# A nanobody against a helical face of a monooxygenase

How does a binder grip a surface where nonpolar side chains sit among charges? Covering leucine, methionine and tryptophan sheds ordered water, but covering the neighbouring glutamates costs them their hydration unless they gain polar partners. That is the problem posed by this mostly helical site on the antibiotic biosynthesis monooxygenase of Phyllobacterium sophorae.

Target: MDVVVRTYSGKGAKELFSLLEERKSEIEELLRSTTGFVSYTLARSSESDGGLSMTVCEDKAGIEESVRMAKEWIAQNAAHIGADAPKVSLGTIIIHATK

Starting nanobody: QVQLQESGGGLVQAGGSLRLSCAASGGTFPFLSMAWFRQAPGKAREFAAGISGRDGSTDYEDSVKGRFTISRDNAKNTMYLQMNSLKPEDTAVYYCAARYGYRTMTRSEWYELRYWGKGTQVTVSS

In silico complex, binder last:
């Protein structure tokens, strides 16, 4: 299992997260269609106007698909916001526990 | 919320042609995988043709392959079904349906669509 964390801050982050919250049903449906989808978390930062997303897939192919989809979705829906690019962190999962 | 509206149905003689349209509103059209289903009188609704959102790949039920062509115009938020060489067996209510999907749909995934139009009647007379 593999993970990507996208951390949003700076210019446009507040406006971007307002749009993401408004469109959350669409975003969830898209992420669930990703190859090898395991989980997705989208959270506002407690300390700033931005936030983060965390995507878990069975392999790197699903992670790469999710990154491309997120870029294209933002380009289609949020270009007018002019948000700063996120910091992207990739990893191989050691522990994934839920419940 | 995605809303779908079909148009272009009607009465046509066998061997004729029709073009169905499905206009979509709400959501992000290029990310929709879209399909036409049809329901003949007294039968279950069944897949006819589908077009995947991201890569534009197509899938056809064997009975329509070579006669029907599915296409989309992302600039107009519209999917089309060109129906040629129509037969009386093609008489049905045709439904536009969609779901979000970033990759090529498998045949079984076409039966998991979330958004549905109200349908348009196609009647093929002999």
């Amino acid at each position: 299992m593999d993970v990507v964390v996208r951390t949003y801050s700076g210019k446009g982050a507040k406006e971007l997260f307002s749009l993401l919250e408004e469109r959350k049903s669409e975003i969830e449906e898209l992420l669930r269609s990703t190859t090898g989808f395991v989980s997705y978390t989208l959270a506002r930062s407690s300390e700033s106007d931005g936030g983060l997303s965390m995507t878990v897939c069975e392999d790197k192919a699903g992670i790469e698909e999710s990154v491309r989809m997120a870029k294209e979705w933002i380009a289609q829906n949020a270009a007018h916001i002019g948000a700063d690019a996120p910091k992207v962190s990739l990893g191989t999962i050691i522990i994934h526990a839920t419940k | 919320q995605v809303q779908l509206q079909e148009s272009g149905g009607g009465l046509v003689q066998a061997g004729g042609s029709l073009r169905l349209s499905c206009a979509a509103s709400g959501g992000t059209f290029p990310f929709l995988s879209m399909a036409w289903f049809r329901q003949a009188p007294g039968k279950a609704r069944e897949f006819a043709a589908g077009i995947s959102g991201r890569d534009g790949s197509t899938d056809y039920e064997d009975s329509v392959k070579g006669r029907f062509t599915i296409s989309r115009d992302n600039a107009k938020n519209t999917m089309y079904l060109q129906m040629n060489s129509l037969k009386p067996e093609d008489t049905a209510v045709y439904y536009c349906a969609a779901r979000y999907g970033y990759r090529t749909m498998t045949r079984s995934e076409w039966y998991e669509l979330r958004y549905w139009g109200k349908g348009t009647q196609v009647t093929v007379s002999s």

All structures and outcomes here come from computer prediction, not from an assay. Numbering runs sequentially along each chain rather than by an antibody scheme. Each trial alters the current lead, initially the starting nanobody, and every substitution is in the binder.

## The CDR1 and CDR3 contacts

Trial 1. Is there a binding penalty from G27Y + R103S?

Result: Yes, a large predicted penalty. In the current lead, Gly27 of CDR1 grazes target Arg23 and Glu26, while Arg103 of CDR3 hydrogen-bonds to the backbone of target Ser33. Tyrosine may crowd the first spot, and serine may be too short for the second. The variant has no reliable pose in which to check either idea.

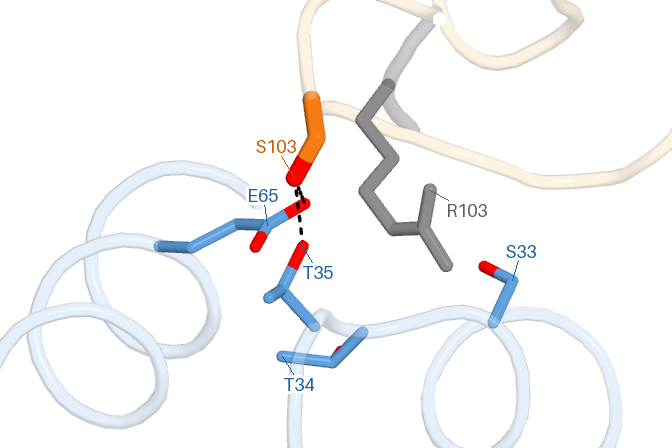
R103S near target Ser33, Thr34, Thr35 and Glu65, with the old side chain gray, the new one orange and target residues blue. Here and below, any dashes link polar atoms that lie close in one sampled model; the discussion ignores those that don't recur across predictions.

Trial 2. Is binding preserved with F31Y + Y115Q?

Result: No, predicted binding is greatly reduced. Phe31 of CDR1 rests on target Leu30, Met69, Glu72 and Trp73, and Tyr115 of CDR3 lies against target Glu29 and hydrogen-bonds to it. The pair brings a hydroxyl to a largely nonpolar patch and removes a ring elsewhere. No dependable pose emerges.

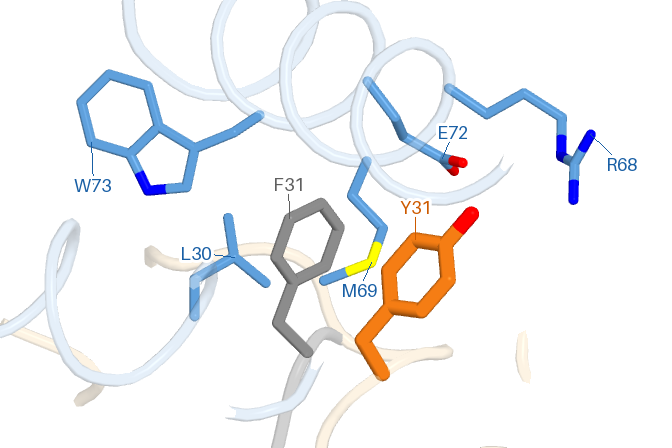
F31Y with target Leu30, Arg68, Met69, Glu72 and Trp73.

Trial 3. Does T28K + Y100L strengthen binding?

Result: No, modelled binding gets much weaker. Thr28 of CDR1 hydrogen-bonds to target Arg23, Glu26 and Asn77, while Tyr100 of CDR3 covers target Glu26, Glu29 and Leu30. Lysine probably cannot reproduce threonine's compact network, and leucine lacks a flat face, but the variant cannot be placed with confidence.

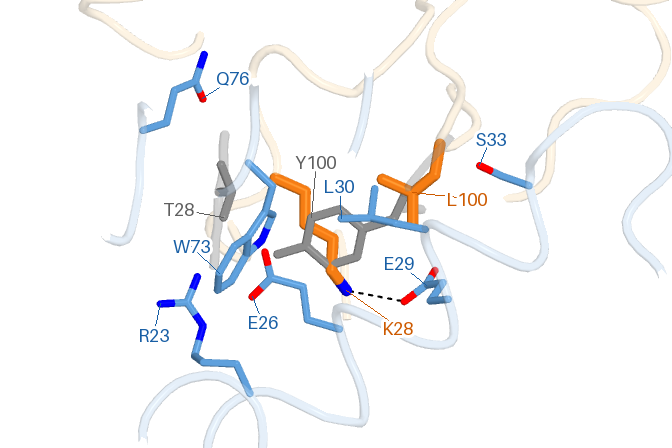
T28K and Y100L with target Arg23, Glu26, Glu29, Leu30, Trp73 and Gln76.

## The target's Glu29 and Glu72

Trial 4. How does R54L + Y115K affect the bound state?

Result: It is predicted to be destabilised. Leu54 in CDR2 still touches target Glu72 but cannot form arginine's salt bridge. Lys115, despite its complementary charge, does not take over tyrosine's hold on target Glu29. Binder residues 100 and 102 also lose hydrogen bonds. The current lead stays.

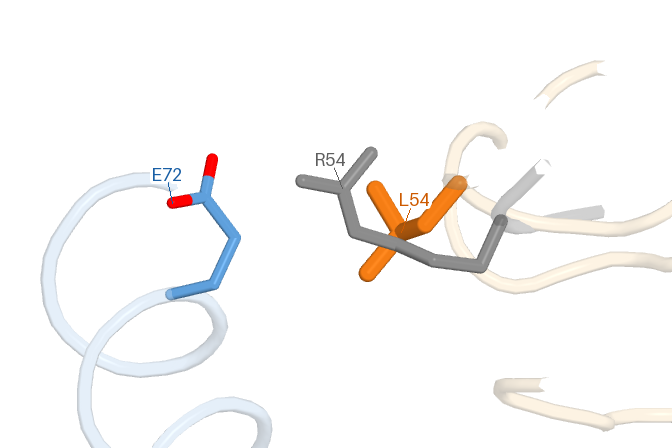
R54L beside target Glu72.

Trial 5. Does R54N + R114D show enhanced affinity over the current lead?

Result: No, computed affinity is diminished. Asn54 gives up the salt bridge to target Glu72 and finds no lasting contact. In CDR3, Asp114 replaces a salt bridge to target Glu29 with a nearby like charge, which probably repels. Backbone hydrogen bonds from binder Tyr100 and Tyr102 also disappear.

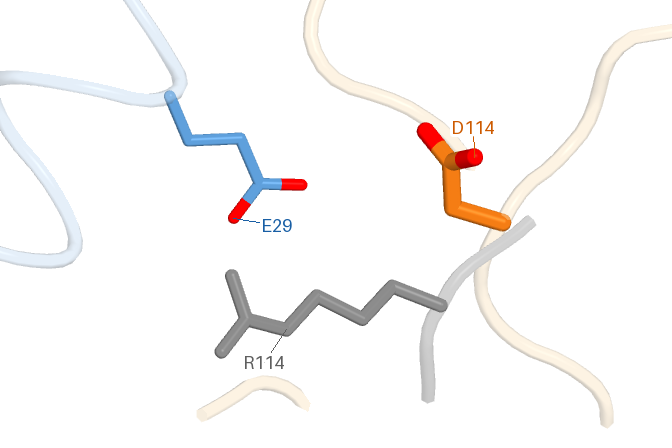
R114D beside target Glu29.

## Around the target's Leu30

Trial 6. In which direction does F31A + Y115W push binding?

Result: Sharply downward in the prediction, with no trustworthy pose. Alanine is too small to span target Leu30, Met69 and Trp73 as Phe31 does. Tryptophan adds bulk at binder position 115 and lacks tyrosine's hydroxyl for target Glu29. Either could be responsible.

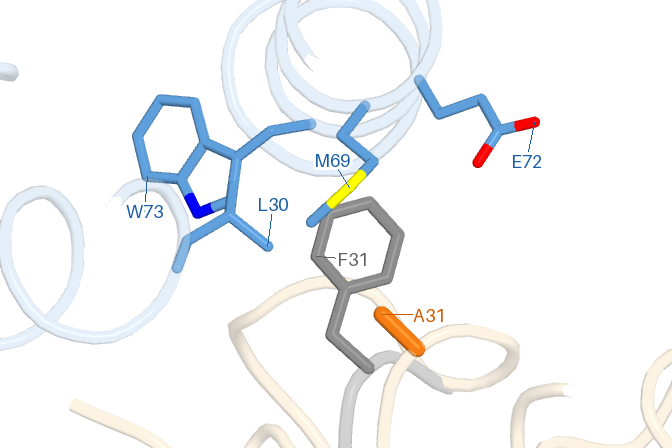
F31A with target Leu30, Met69, Glu72 and Trp73.

Trial 7. Is there a binding penalty from F31N + Y115F?

Result: Yes, a heavy predicted one, and the pose is again uncertain. Asn31 offers a polar amide to the target's nonpolar patch, while Phe115 keeps the ring but cannot hydrogen-bond to target Glu29. The starting design remains the current lead.

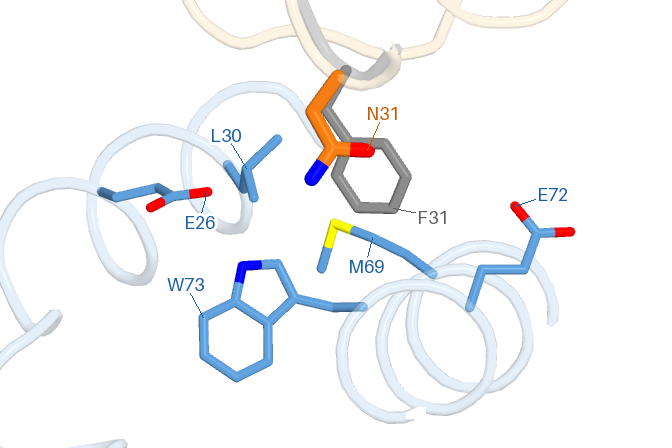
F31N, with the variant laid onto the earlier design's pose, near target Glu26, Leu30, Met69, Glu72 and Trp73.

Trial 8. Is binding preserved with P30S + Y100F?

Result: Preserved and improved, by prediction. Pro30 of CDR1 only brushes target Gln76, whereas serine hydrogen-bonds to it. Phe100 keeps tyrosine's packing on target Glu26, Glu29 and Leu30 and its backbone hydrogen bond to Glu29, suggesting the hydroxyl is dispensable. Their separate contributions are unknown, and both substitutions enter the current lead.

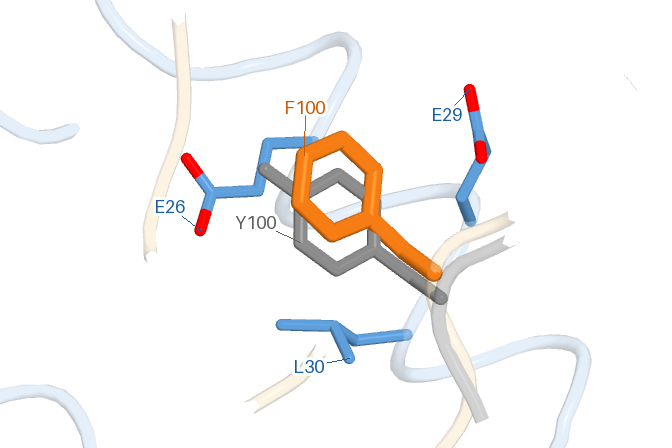
Y100F with target Glu26, Glu29 and Leu30.

Trial 9. Does F100N + Y102V strengthen binding?

Result: No, binding is expected to weaken. Asn100 hydrogen-bonds to target Glu29 but loses the backbone bond there and the packing on Glu26. Tyr102 of CDR3 lies along target Glu65, Arg68, Met69 and Glu72, hydrogen-bonding to the last. Valine touches target Ser33 and Thr34 but reaches neither Arg68 nor Glu72. The new contacts apparently cannot replace the rings.

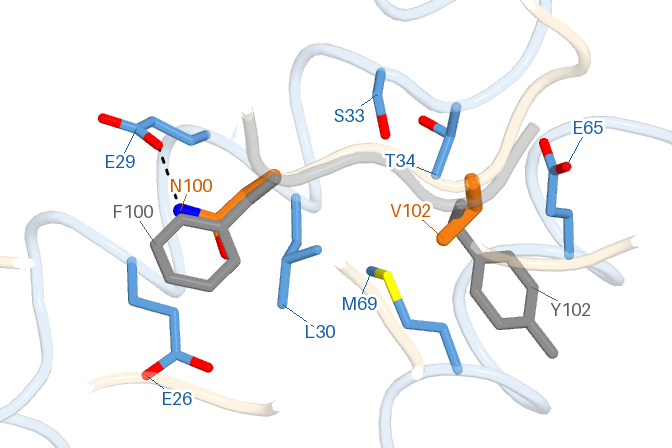
F100N and Y102V with target Glu26, Glu29, Leu30, Ser33, Thr34, Glu65 and Met69.

Trial 10. How does S30N + F31Y affect the bound state?

Result: The modelled complex is destabilised. Asn30 loses serine's hydrogen bond to target Gln76. Tyr31 hydrogen-bonds to target Glu72 and Gln76 but no longer packs on Met69 or Glu72. Trading that packing for polar bonds may be a poor exchange, though the loss of Ser30 could also explain the drop.

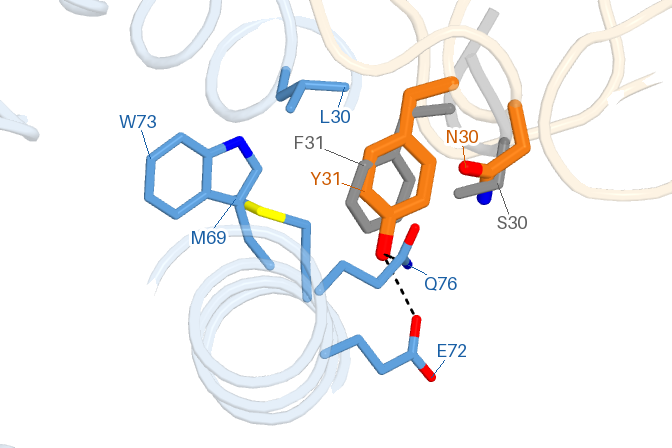
S30N and F31Y with target Leu30, Met69, Glu72, Trp73 and Gln76.

Trial 11. Does G27N + F100L show enhanced affinity?

Result: No, predicted affinity is greatly diminished. Asn27 gains a hydrogen bond to target Arg23, but neighbouring Thr28 loses its bonds to Arg23 and Glu26, perhaps because the loop needs glycine's flexibility. Leu100 still touches target Glu29 and Leu30, yet gives up Glu26 and the backbone bond to Glu29.

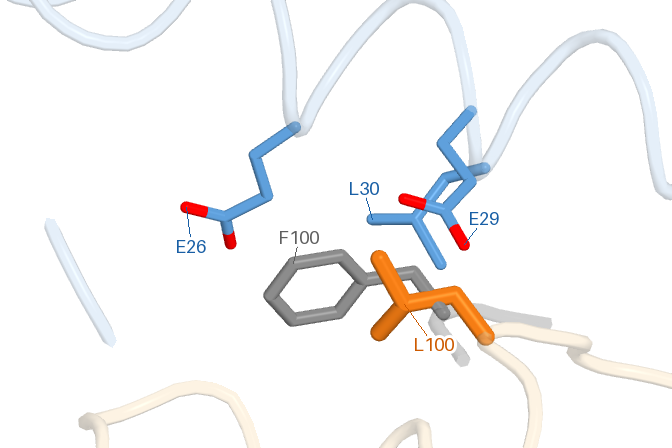
F100L with target Glu26, Glu29 and Leu30.

Trial 12. In which direction does G27S + R114M push binding?

Result: Steeply downward, as computed. Ser27 grazes target Arg23 and Glu26 much as glycine does. Uncharged Met114 loses both the salt bridge and the packing on target Glu29, and binder Phe100 loses its backbone bond to that residue. The contacts point toward position 114, although a cost at 27 cannot be excluded.

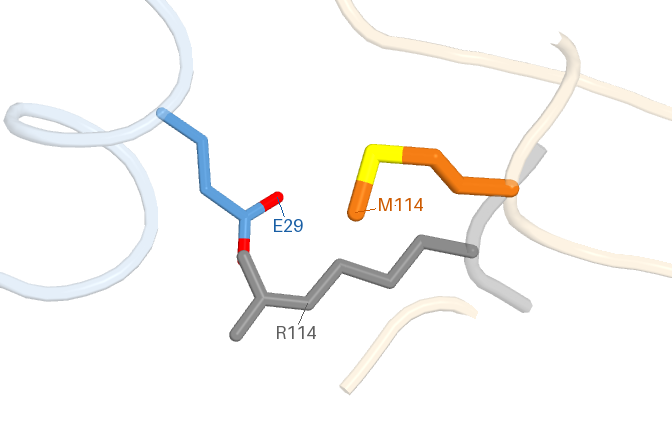
R114M beside target Glu29.

Trial 13. Is there a binding penalty from F31M + F100Y?

Result: None is predicted, and no bonus either. Met31 keeps phenylalanine's packing on target Leu30, Glu72 and Trp73 but misses Met69. Tyr100 retains the existing contacts and adds a hydrogen bond to target Glu26. Both may be tolerated, or their effects may cancel. Neither is carried forward.

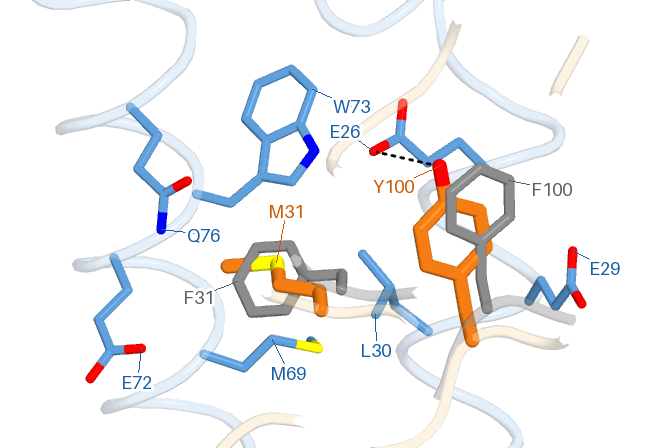
F31M and F100Y with target Glu26, Glu29, Leu30, Met69, Glu72, Trp73 and Gln76.

## CDR3 beside the target's Ser33

Trial 14. Is binding preserved with D55T + G101R?

Result: Preserved and improved in the model. Position 55 in CDR2 makes no steady target contact before or after. Arg101 packs on target Ser33, which glycine only skims. Nearby, binder Arg103 gains a salt bridge to target Glu65, while Tyr102 loses its backbone bond to Ser33. Binder Arg54 also no longer sits close to the like-charged target Arg68. The gain may therefore be partly indirect, and both substitutions join the current lead.

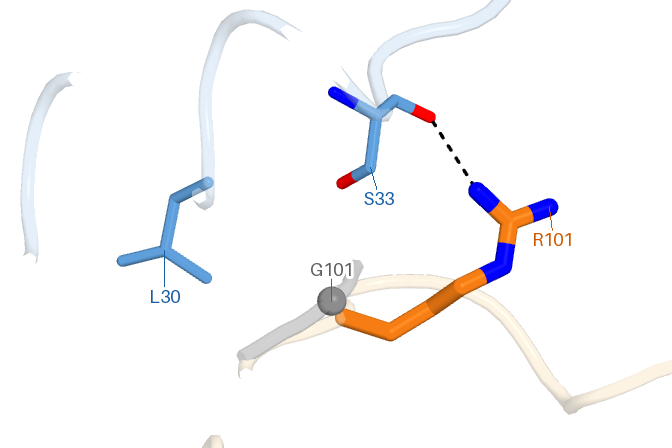
G101R with target Leu30 and Ser33.

Trial 15. Does F100Y + R101G strengthen binding?

Result: No, predicted binding gets weaker. Gly101 gives up arginine's packing on target Ser33. Tyr100 covers the same target residues as phenylalanine but here lacks the backbone bond to Glu29. Thr55 is still present, so the drop fits a role for Arg101 without isolating it.

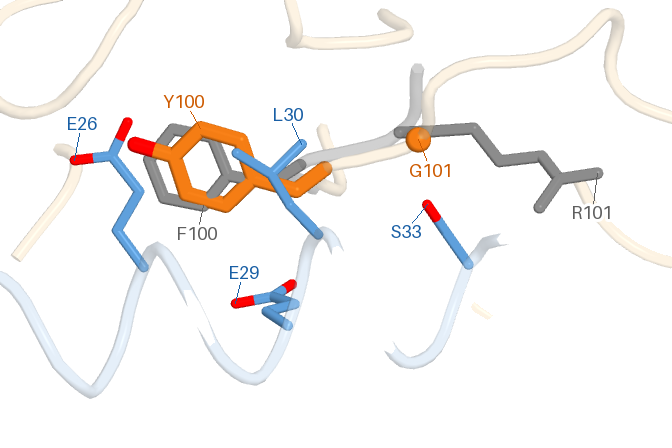
F100Y and R101G with target Glu26, Glu29, Leu30 and Ser33.

Trial 16. How does F100H + Y102Q affect the bound state?

Result: It is predicted to be strongly destabilised. His100 keeps phenylalanine's contacts and adds a hydrogen bond to target Glu29. Gln102 hydrogen-bonds to target Ser33, Thr34 and the Leu30 backbone but abandons Arg68 and Glu72, and binder Phe31 also leaves Glu72. The new bonds probably fail to repay the lost packing and the cost of burying polar groups.

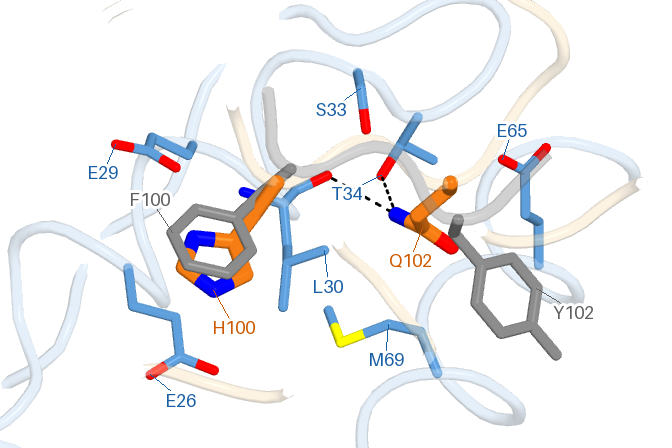
F100H and Y102Q with target Glu26, Glu29, Leu30, Ser33, Thr34, Glu65 and Met69.

Trial 17. Does R101K + Y102T show enhanced affinity?

Result: No, expected affinity is diminished. Lys101 keeps the charge but makes only glancing contact with target Ser33. Thr102 hydrogen-bonds to target Ser33 and Glu65 and still touches Met69, yet like valine and glutamine it misses Arg68 and Glu72. Binder Arg54 again lies near target Arg68, which may add repulsion.

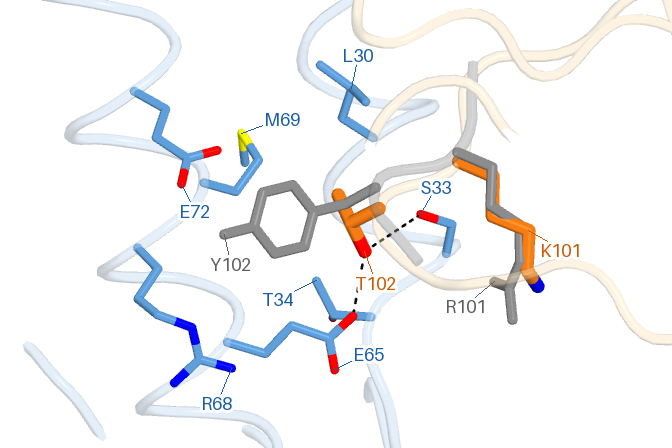
R101K and Y102T with target Leu30, Ser33, Thr34, Glu65, Arg68, Met69 and Glu72.

## The assembled interface

The best design comes from trial 14 and carries P30S + D55T + Y100F + G101R. It has a confidently modelled interface and is predicted to bind far better than the starting nanobody.

Final nanobody: QVQLQESGGGLVQAGGSLRLSCAASGGTFSFLSMAWFRQAPGKAREFAAGISGRTGSTDYEDSVKGRFTISRDNAKNTMYLQMNSLKPEDTAVYYCAARFRYRTMTRSEWYELRYWGKGTQVTVSS

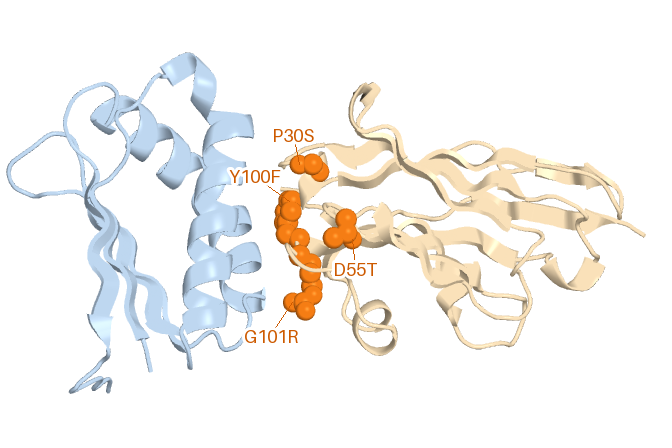
The whole final complex, with the target pale blue, the binder pale orange and side chains that differ from the start as orange spheres.

Because substitutions come in pairs, preferences at single positions are inferences. The predictions favor large, mostly nonpolar side chains over the target's Leu30 patch: phenylalanine at binder position 31, with methionine a possible alternative, and phenylalanine or perhaps tyrosine at 100. At 102 they favor tyrosine, which packs along target Glu65, Arg68 and Met69 and hydrogen-bonds to Glu72.

Around these rings, they favor binder Arg54, Arg103 and Arg114 paired with target Glu72, Glu65 and Glu29 respectively, Tyr115 also holding Glu29, and Arg101 against Ser33. In CDR1, they favor glycine at 27 and small hydroxyl side chains at 28 and 30, facing target Arg23, Glu26, Gln76 and Asn77.

The predictions argue against enlarging binder Gly27, removing the arginines, placing an acid near target Glu29, or giving up aromatic packing for extra hydrogen bonds.